# Nanobody variants against a HEAT repeat-containing protein from Cytophagales

Target sequence: MLLYQLVLVLAFDYDIQIMDIGAMIDKLSGDLGDKAYEVSDSLARIGTQEVLEAMIVLLKNANPESRYMAARTLGLMEDNEGGLAAVFEAIKDKENQNQVGELLSVLEGFDVSEYYVALFKLYLFGNFKVSMIAKDLLDHKDFDITHRVIKKATKHWNHYSNNVKHDELYELKKIEVEEIFDDLSDFLDDKQVM

Starting nanobody (numbered sequentially, not by an antibody scheme): QVQLQESGGGLVQAGSSLRLACAATGSTFGIDEMGWYRQAPGKQRGMVAIIFSGGFADYADSVKGRFTISRDNAKNTVYLQMNSLKPEDTATYYCHAQEEEDDSDNSEEVDYWGQGTQVTVSS

Predicted structure:
């Protein structure tokens, strides 16, 4: 029983373990096979500057699955700060409009402490899926909240509230936004006391 | 690195319509909002209408219901449809674009202005 499972694990990992970084990148660049996630995991475990730079390049690939795999690999890396701007660029790129939610979910693996306003805009102006994922990130990630963040978020909320019909959906969103601003204000008051 | 070219101004009678256009060229990738401001002689420049990504717009109270801003993203061009023009609308109209340097919360905002186009509304 355990021997069969061990053999399957060893056979499964053997080809990936002997691939060089170039071969792994090539695997993600073309027609992605069943092993794409395993290759992505292996590249993220290697986690070198060479891998980071290669994934930033792969974010521009013509194949949307390759672009997602690049973002996924960056999000799994321990030292991934250098990739964050490229992932946000990909989120805004119209070539990625059909996978914005998937790209946004990758931000779970990043330090987004300086990107509150960018996520708040996606929460307000994104489609239902994008808005839900952005809200989840706003709720549980750590952010560096400043007066500048509150000023910018207020600008975008005012723009949204002045332009949408004040129906039941708006009233639900307004409740959420009021809680958000209360939390932001409390965070700033706590910082000033300290 | 953004250039703004206005067109469509002129002299019209009160109650007439005009349509202003502003084309943005150059490095336009980071433009987050575009809009129109106006300045009459001896007055401060004031907001008329702003349009953001996604097509949402803000208007000055004095033009609500008469003016409509729209955007053609493929051409990076904004339009201001001005209906029921009044002598009080007489001003130089400036196209404005605002760019965020990056996606971070500390991003600086960069403003670009057109040269202006004159709108004169006679009684």
């Amino acid at each position: 029983m355990l021997l069969y499972q061990l053999v399957l694990v060893l056979a499964f990992d053997y080809d990936i373990q002997i691939m060089d970084i170039g071969a792994m990148i090539d695997k993600l660049s073309g027609d992605l096979g069943d092993k794409a996630y395993e290759v992505s995991d292996s590249l993220a475990r290697i986690g070198t500057q060479e891998v980071l730079e290669a994934m930033i390049v792969l974010l521009k690939n013509a194949n949307p699955e390759s672009r997602y795999m690049a973002a996924r690999t960056l999000g799994l890396m321990e030292d991934n700060e250098g990739g964050l701007a490229a992932v946000f660029e990909a989120i805004k790129d119209k070539e990625n409009q059909n996978q914005v939610g998937e790209l946004l979910s990758v931000l779970e693996g990043f330090d987004v402490s300086e990107y509150y306003v960018a996520l708040f805009k996606l929460y307000l102006f994104g489609n239902f899926k994008v808005s839900m994922i952005a809200k989840d990130l706003l709720d549980h990630k750590d952010f560096d909240i400043t007066h500048r963040v509150i000023k910018k978020a207020t600008k975008h909320w005012n723009h949204y509230s002045n332009n949408v019909k004040h129906d039941e959906l708006y009233e639900l969103k307004k409740i959420e936004v009021e809680e958000i601003f209360d939390d932001l204000s409390d965070f700033l008051d706590d910082k000033q006391v300290m | 690195q953004v250039q703004l070219q206005e067109s469509g101004g002129g002299l019209v009678q009160a109650g007439s319509s005009l349509r202003l256009a502003c084309a943005a060229t150059g490095s336009t990738f980071g433009i987050d909002e575009m809009g129109w401001y106006r300045q009459a002689p001896g007055k401060q420049r004031g907001m008329v209408a702003i349009i953001f990504s996604g097509g949402f717009a803000d208007y000055a109270d004095s033009v609500k219901g008469r003016f409509t801003i729209s955007r053609d993203n493929a051409k990076n061009t904004v339009y201001l449809q001005m209906n029921s023009l009044k002598p009080e609308d007489t001003a130089t109209y400036y196209c404005h674009a605002q760019e965020e340097e990056d996606d971070s919360d500390n991003s600086e905002e960069v403003d670009y202005w057109g040269q202006g186009t004159q709108v004169t509304v006679s009684s």

All structures and binding outcomes here were computed, and none has been measured.

## A57P/D103F

Under A57P/D103F, the interface was predicted to become weaker than the starting design's. In CDR3, F103 gave up the aspartate's salt bridge with target K92 but lay against target F88, E89, K92 and Y115. In CDR2, P57 lost the backbone hydrogen bond to target N163, possibly because proline has no amide hydrogen. Either mutation could have been responsible.

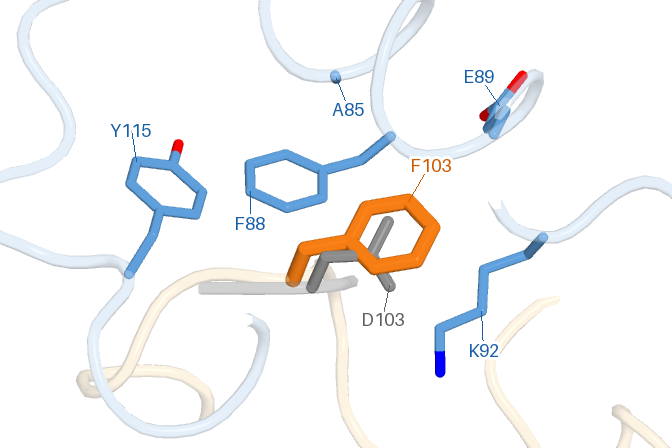
D103F beside target F88, E89, K92 and Y115, with the old side chain gray, the new one orange and the target blue. In every panel, a dashed line is a polar contact in that particular model; the text counts only contacts that most of the models share.

## F52Y/D103E

The predicted outcome of F52Y/D103E was a loss of binding. Y52 in CDR2 rested on target H159 as the phenylalanine had, and E103 kept the salt bridge to target K92. These similar contacts did not explain the loss.

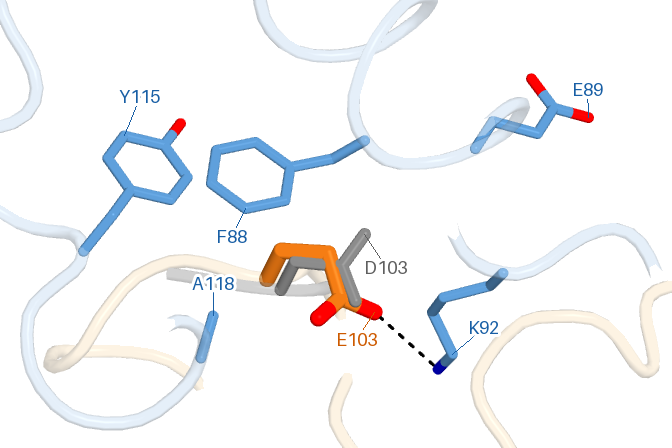
D103E with target F88, K92 and Y115.

## D58S

The D58S variant, modelled with the target, was seemingly a weaker binder. D58 in CDR2 had hydrogen-bonded to target H159 and N163, whereas the shorter serine only leaned on H159. Losing those bonds probably mattered in this pose, and the starting design remained the reference.

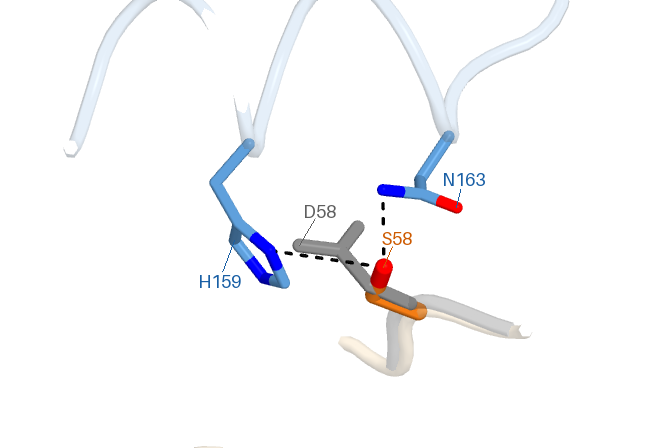
D58S near target H159 and N163, with the old binder laid onto the new pose.

## G54N/D58S/D103F

Under G54N/D58S/D103F, the interface was predicted to strengthen, and this variant became the reference. The nanobody settled differently. N54 in CDR2 formed a backbone-to-backbone hydrogen bond with target K92, where glycine had made no lasting contact. S58 moved to target F125, and F103 covered target F88, E89, K92 and Y115. Binder D32 also leaned on target K92, and framework Y37 hydrogen-bonded to target H159, while binder E33 lost its salt bridge to target K155. No single mutation could be credited.

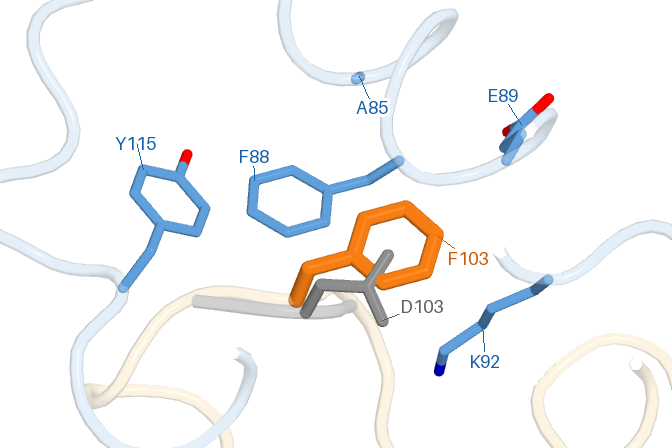
D103F with target A85, F88, E89, K92 and Y115.

## F103D

The computed outcome of F103D was a loss of binding. Aspartate restored the salt bridge to target K92 but lost contact with target E89. The nanobody moved, and binder Y37 left target H159. In this background the ring seemed more useful than the charge, perhaps by steadying the new pose.

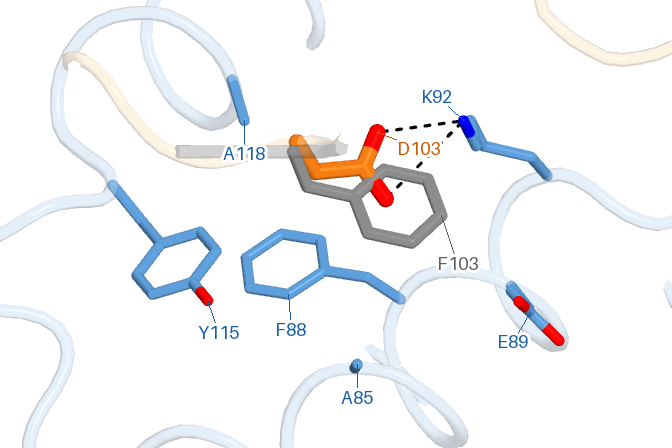
F103D with target F88, E89, K92 and Y115.

## E99L

The modelled E99L variant was seemingly a stronger binder and became the reference. Neither side chain at this CDR3 position touched the target consistently. Hydrogen bonds appeared from binder E33 to target H159 and from the binder's G55 backbone to target Q97, suggesting an indirect effect through loop shape.

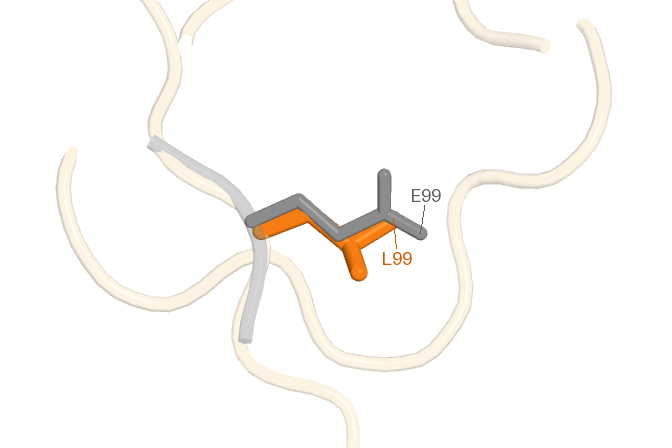
E99L, with no target residue close enough to be drawn.

## Y59L/D105K

Under Y59L/D105K, the interface was predicted to become much weaker, and no reliable complex emerged. Y59 in CDR2 had made no lasting contact, but D105 in CDR3 had hydrogen-bonded to the backbone of target Y115, Y116 and V117. Backbone amides near the start of a helix suit a short carboxylate, so the long, positive lysine was the likelier cause, though it was not tested alone.

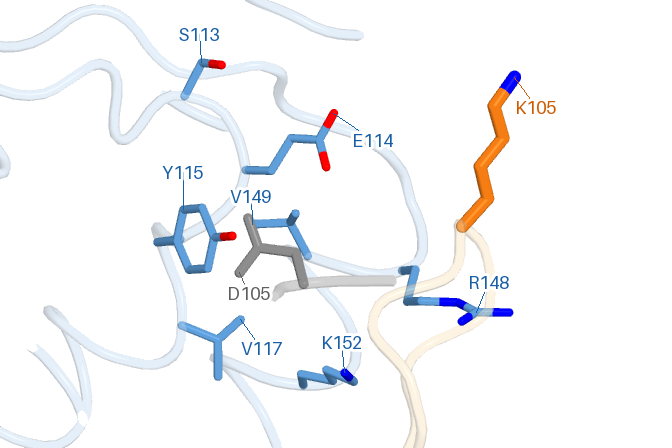
D105K near target E114, Y115, V117 and K152, with the variant laid onto the earlier design's pose.

## S58T

The predicted outcome of S58T was a gain in binding, making it the reference. Serine had grazed target V164, and threonine grazed both V164 and target F125. Its extra methyl group may have suited these nonpolar neighbours, although such faint contacts explained little.

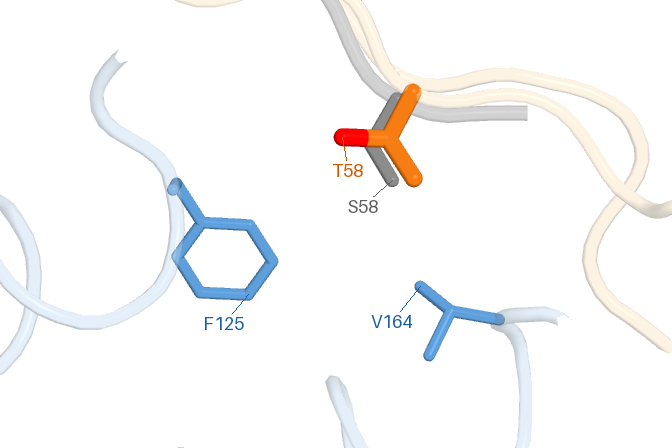
S58T with target F125 and V164.

## D32E

The modelled D32E variant was seemingly a much weaker binder. D32 in CDR1 had formed salt bridges with both target K92 and K121, while glutamate kept only the first. Binder S53 also lost its hydrogen bond to the target's K92 backbone. Since the charge was unchanged, side-chain length probably mattered.

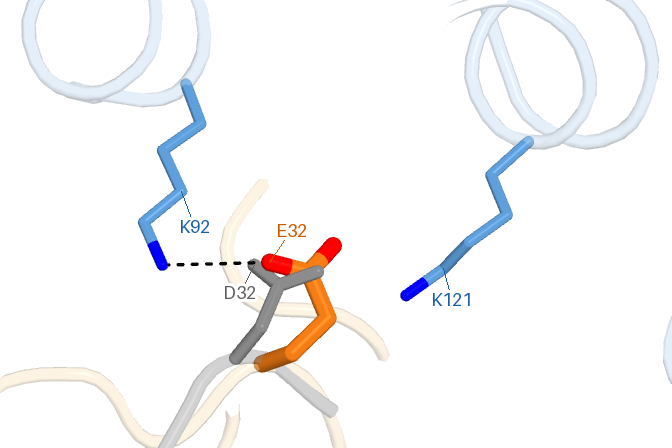
D32E with target K92 and K121.

## F103I

Under F103I, the interface was predicted to weaken. Isoleucine kept target F88 and Y115 and reached target A118, but lost the ring's contacts with target A85, E89 and K92. Hydrophobicity alone appeared insufficient here.

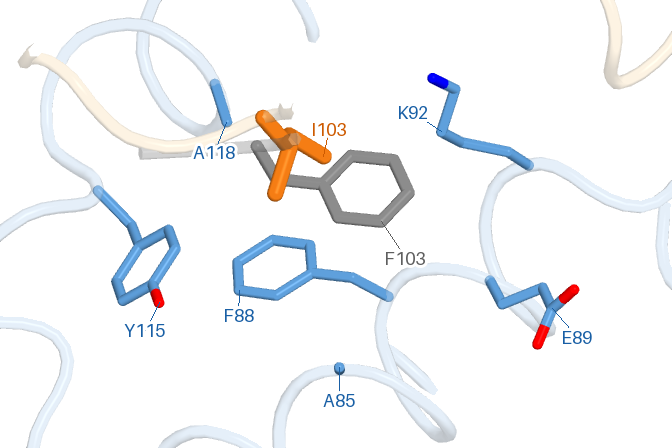
F103I with target F88, E89, K92, Y115 and A118.

## G55S/Y59R/Q98H

The computed outcome of G55S/Y59R/Q98H was a loss of binding. In CDR2, S55 brushed target K94 and Q97, and R59 lost the tyrosine's faint contact with target N163. H98 in CDR3 stayed as marginal as the glutamine. Binder F56 left target Q97, but the cause could not be assigned to one mutation.

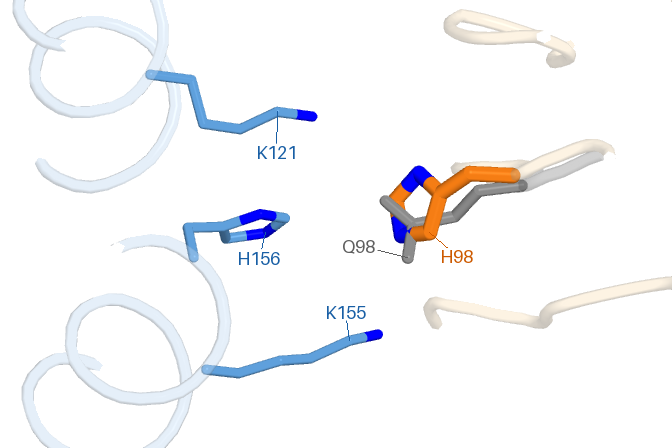
Q98H with target K121, K155 and H156.

## G55E

The modelled G55E variant was seemingly a much weaker binder. Glutamate gained a salt bridge to target K94, yet binder F56 again left target Q97. The loop may need a backbone shape that glycine adopts most easily, and an added charge pair apparently could not compensate.

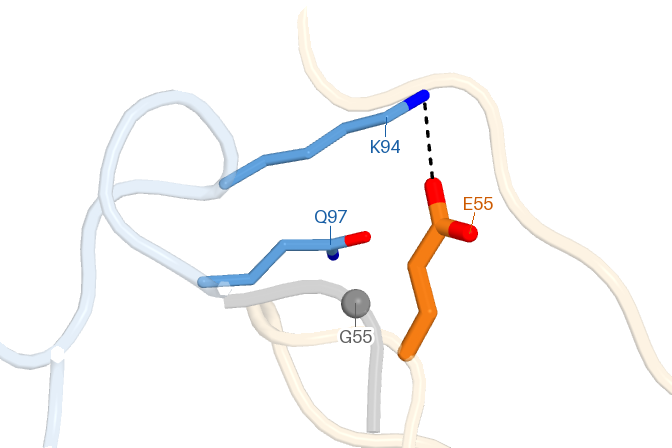
G55E with target K94 and Q97.

## D32R/G55I/D105G

Under D32R/G55I/D105G, the interface was predicted to become far weaker, with no dependable binding geometry. R32 put a positive charge where aspartate had paired with target K92 and K121, I55 added bulk to the CDR2 loop, and G105 removed the carboxylate that had held the target's backbone at Y115 to V117. Any of these could have contributed.

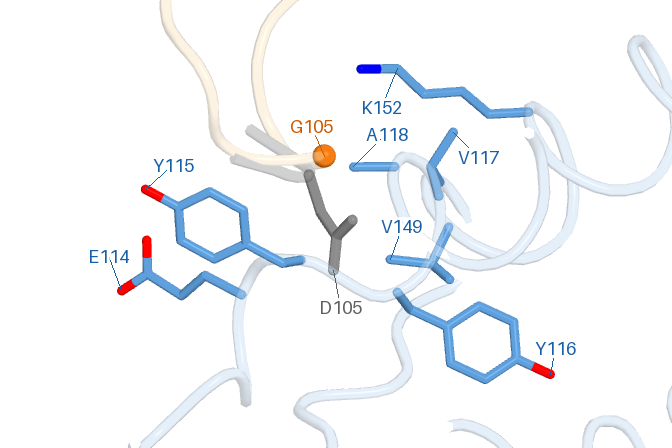
D105G with target E114, Y115, Y116 and V117.

## D111Y

The predicted outcome of D111Y was a large loss of binding. D111 in CDR3 had formed a salt bridge with target K155, whereas tyrosine found no lasting partner. The nanobody repositioned, and binder E33 took over that lysine, suggesting that D111 had helped hold the orientation.

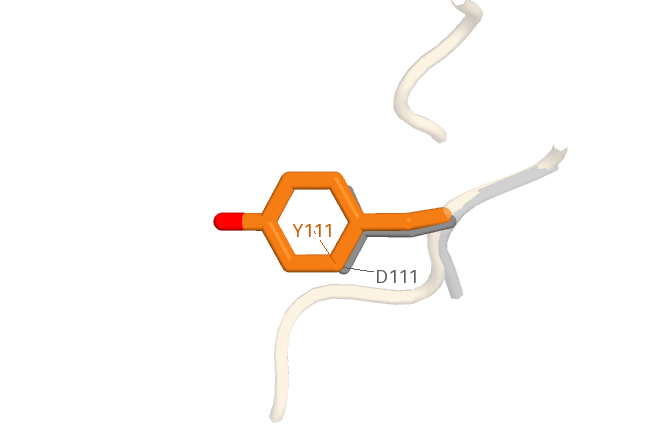
D111Y, with the old binder laid onto the new pose and no target residue close enough to be drawn.

## A57P/F103D

The modelled A57P/F103D variant was seemingly a far weaker binder. P57 only grazed target N163, where alanine had no regular contact. D103 traded the ring's broad coverage for a salt bridge to target K92. The binder moved, and its D32 lost the salt bridge to target K121. F103D had already fared poorly alone, so the proline's share was unclear.

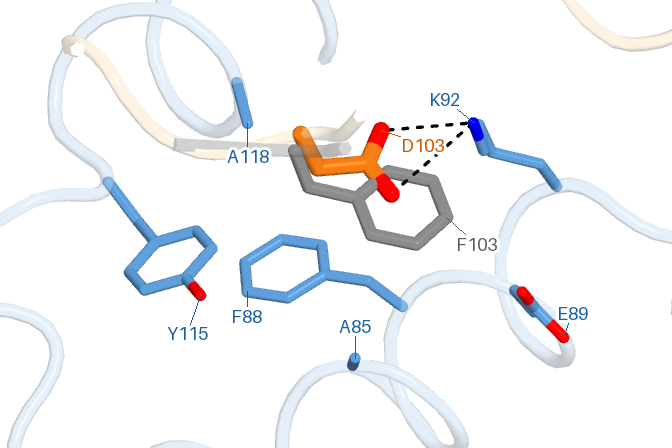
F103D with target A85, F88, E89, K92 and Y115.

## S53T

Under S53T, the interface was predicted to weaken. Both side chains at this CDR2 position hydrogen-bonded to the backbone of target K92, so the contacts offered no explanation.

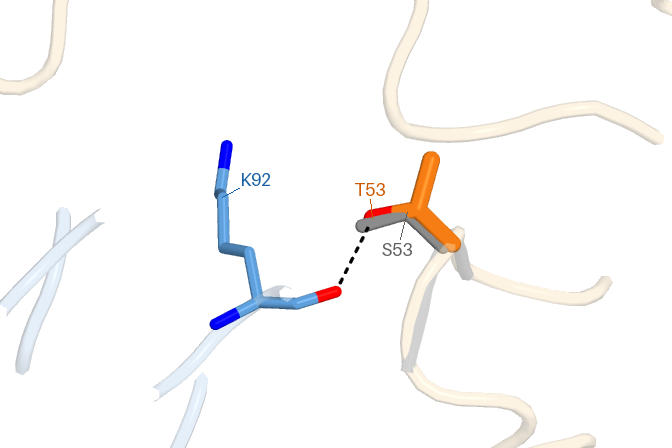
S53T with target K92.

## E33R/F103N

The computed outcome of E33R/F103N was a gain in binding, and it became the reference. In CDR1, R33 lost the glutamate's hydrogen bond to target H159 and only skimmed target H156 and H159. N103 stayed against target F88 and Y115 and hydrogen-bonded to target E89 and K92. An amide can both donate and accept hydrogen bonds, which may suit this acid and base together, but neither mutation was isolated.

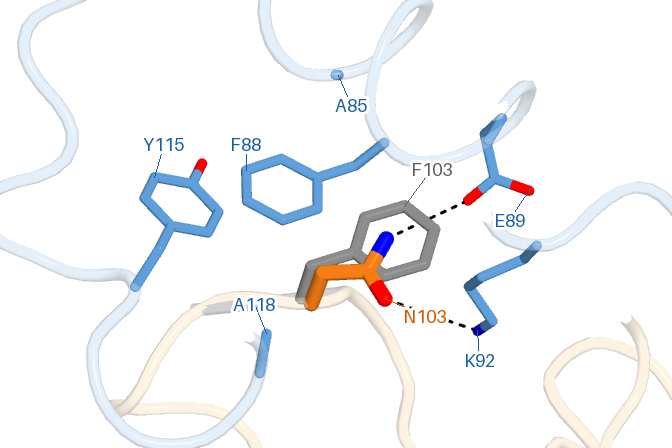
F103N with target F88, E89, K92 and Y115.

## D32T

The modelled D32T variant was seemingly a much weaker binder. Neutral threonine lost the salt bridges to target K92 and K121. The nanobody reoriented, with framework Y37 and M47 leaving target H159 and N163. Together with D32E, this suggested that the position needed both aspartate's charge and its short reach.

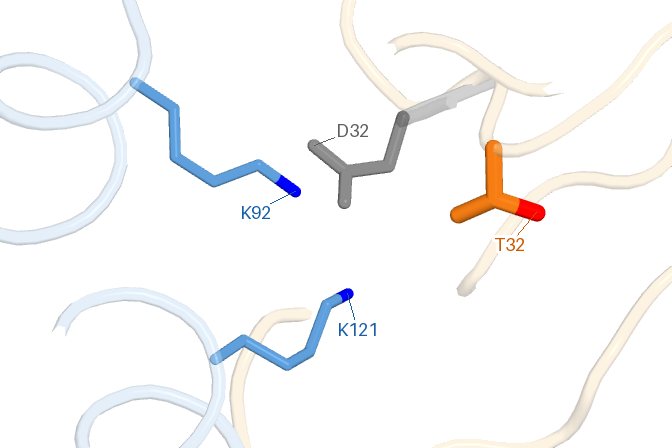
D32T with target K92 and K121.

## The design carried forward

The best design carried E33R/G54N/D58T/E99L/D103N relative to the start. It was predicted to bind far better, with a confidently modelled interface.

Final sequence: QVQLQESGGGLVQAGSSLRLACAATGSTFGIDRMGWYRQAPGKQRGMVAIIFSNGFATYADSVKGRFTISRDNAKNTVYLQMNSLKPEDTATYYCHAQLEEDNSDNSEEVDYWGQGTQVTVSS

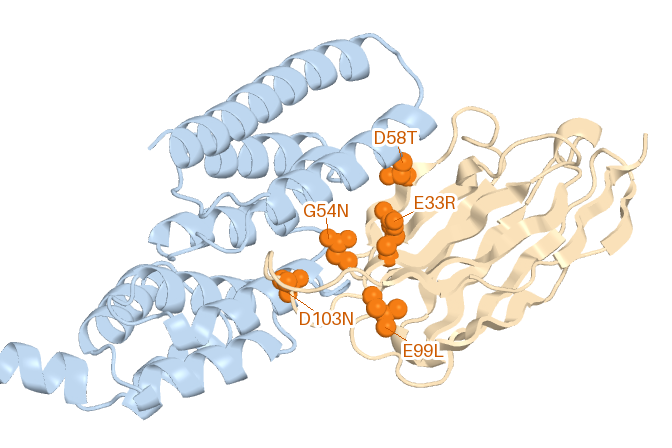
The final complex, with the target pale blue, the binder pale orange and the side chains that differ from the start as orange spheres.

## What this target wants

The predictions favoured well-placed acids facing the target's lysines: binder D32 between K92 and K121, and binder D111 at K155, with binder E100 and E109 adding salt bridges. Binder D105 held the target's backbone at E114 to V117, and both variants that replaced it fared badly, though each carried other mutations. At binder position 103, the favoured designs had phenylalanine or, alongside R33, asparagine, each engaging target E89 and K92 as well as F88 and Y115.

In CDR2, the predictions favoured serine at 53, glycine at 55 and threonine over serine at 58, with leucine at 99 in CDR3 apparently helping indirectly. Binder N54 bonded to the target's K92 backbone, while binder I50, F52 and F56 supplied nonpolar contact around target F125, V100 and V130. Framework Y37 and M47 held target H159 and N163.

The predictions argued against lengthening or neutralising binder D32, replacing G55 or D111, and using aspartate or isoleucine at 103 in the final pose. Proline at 57 appeared only in less favoured combinations. A new salt bridge was not enough to improve predicted binding when neighbouring contacts were lost.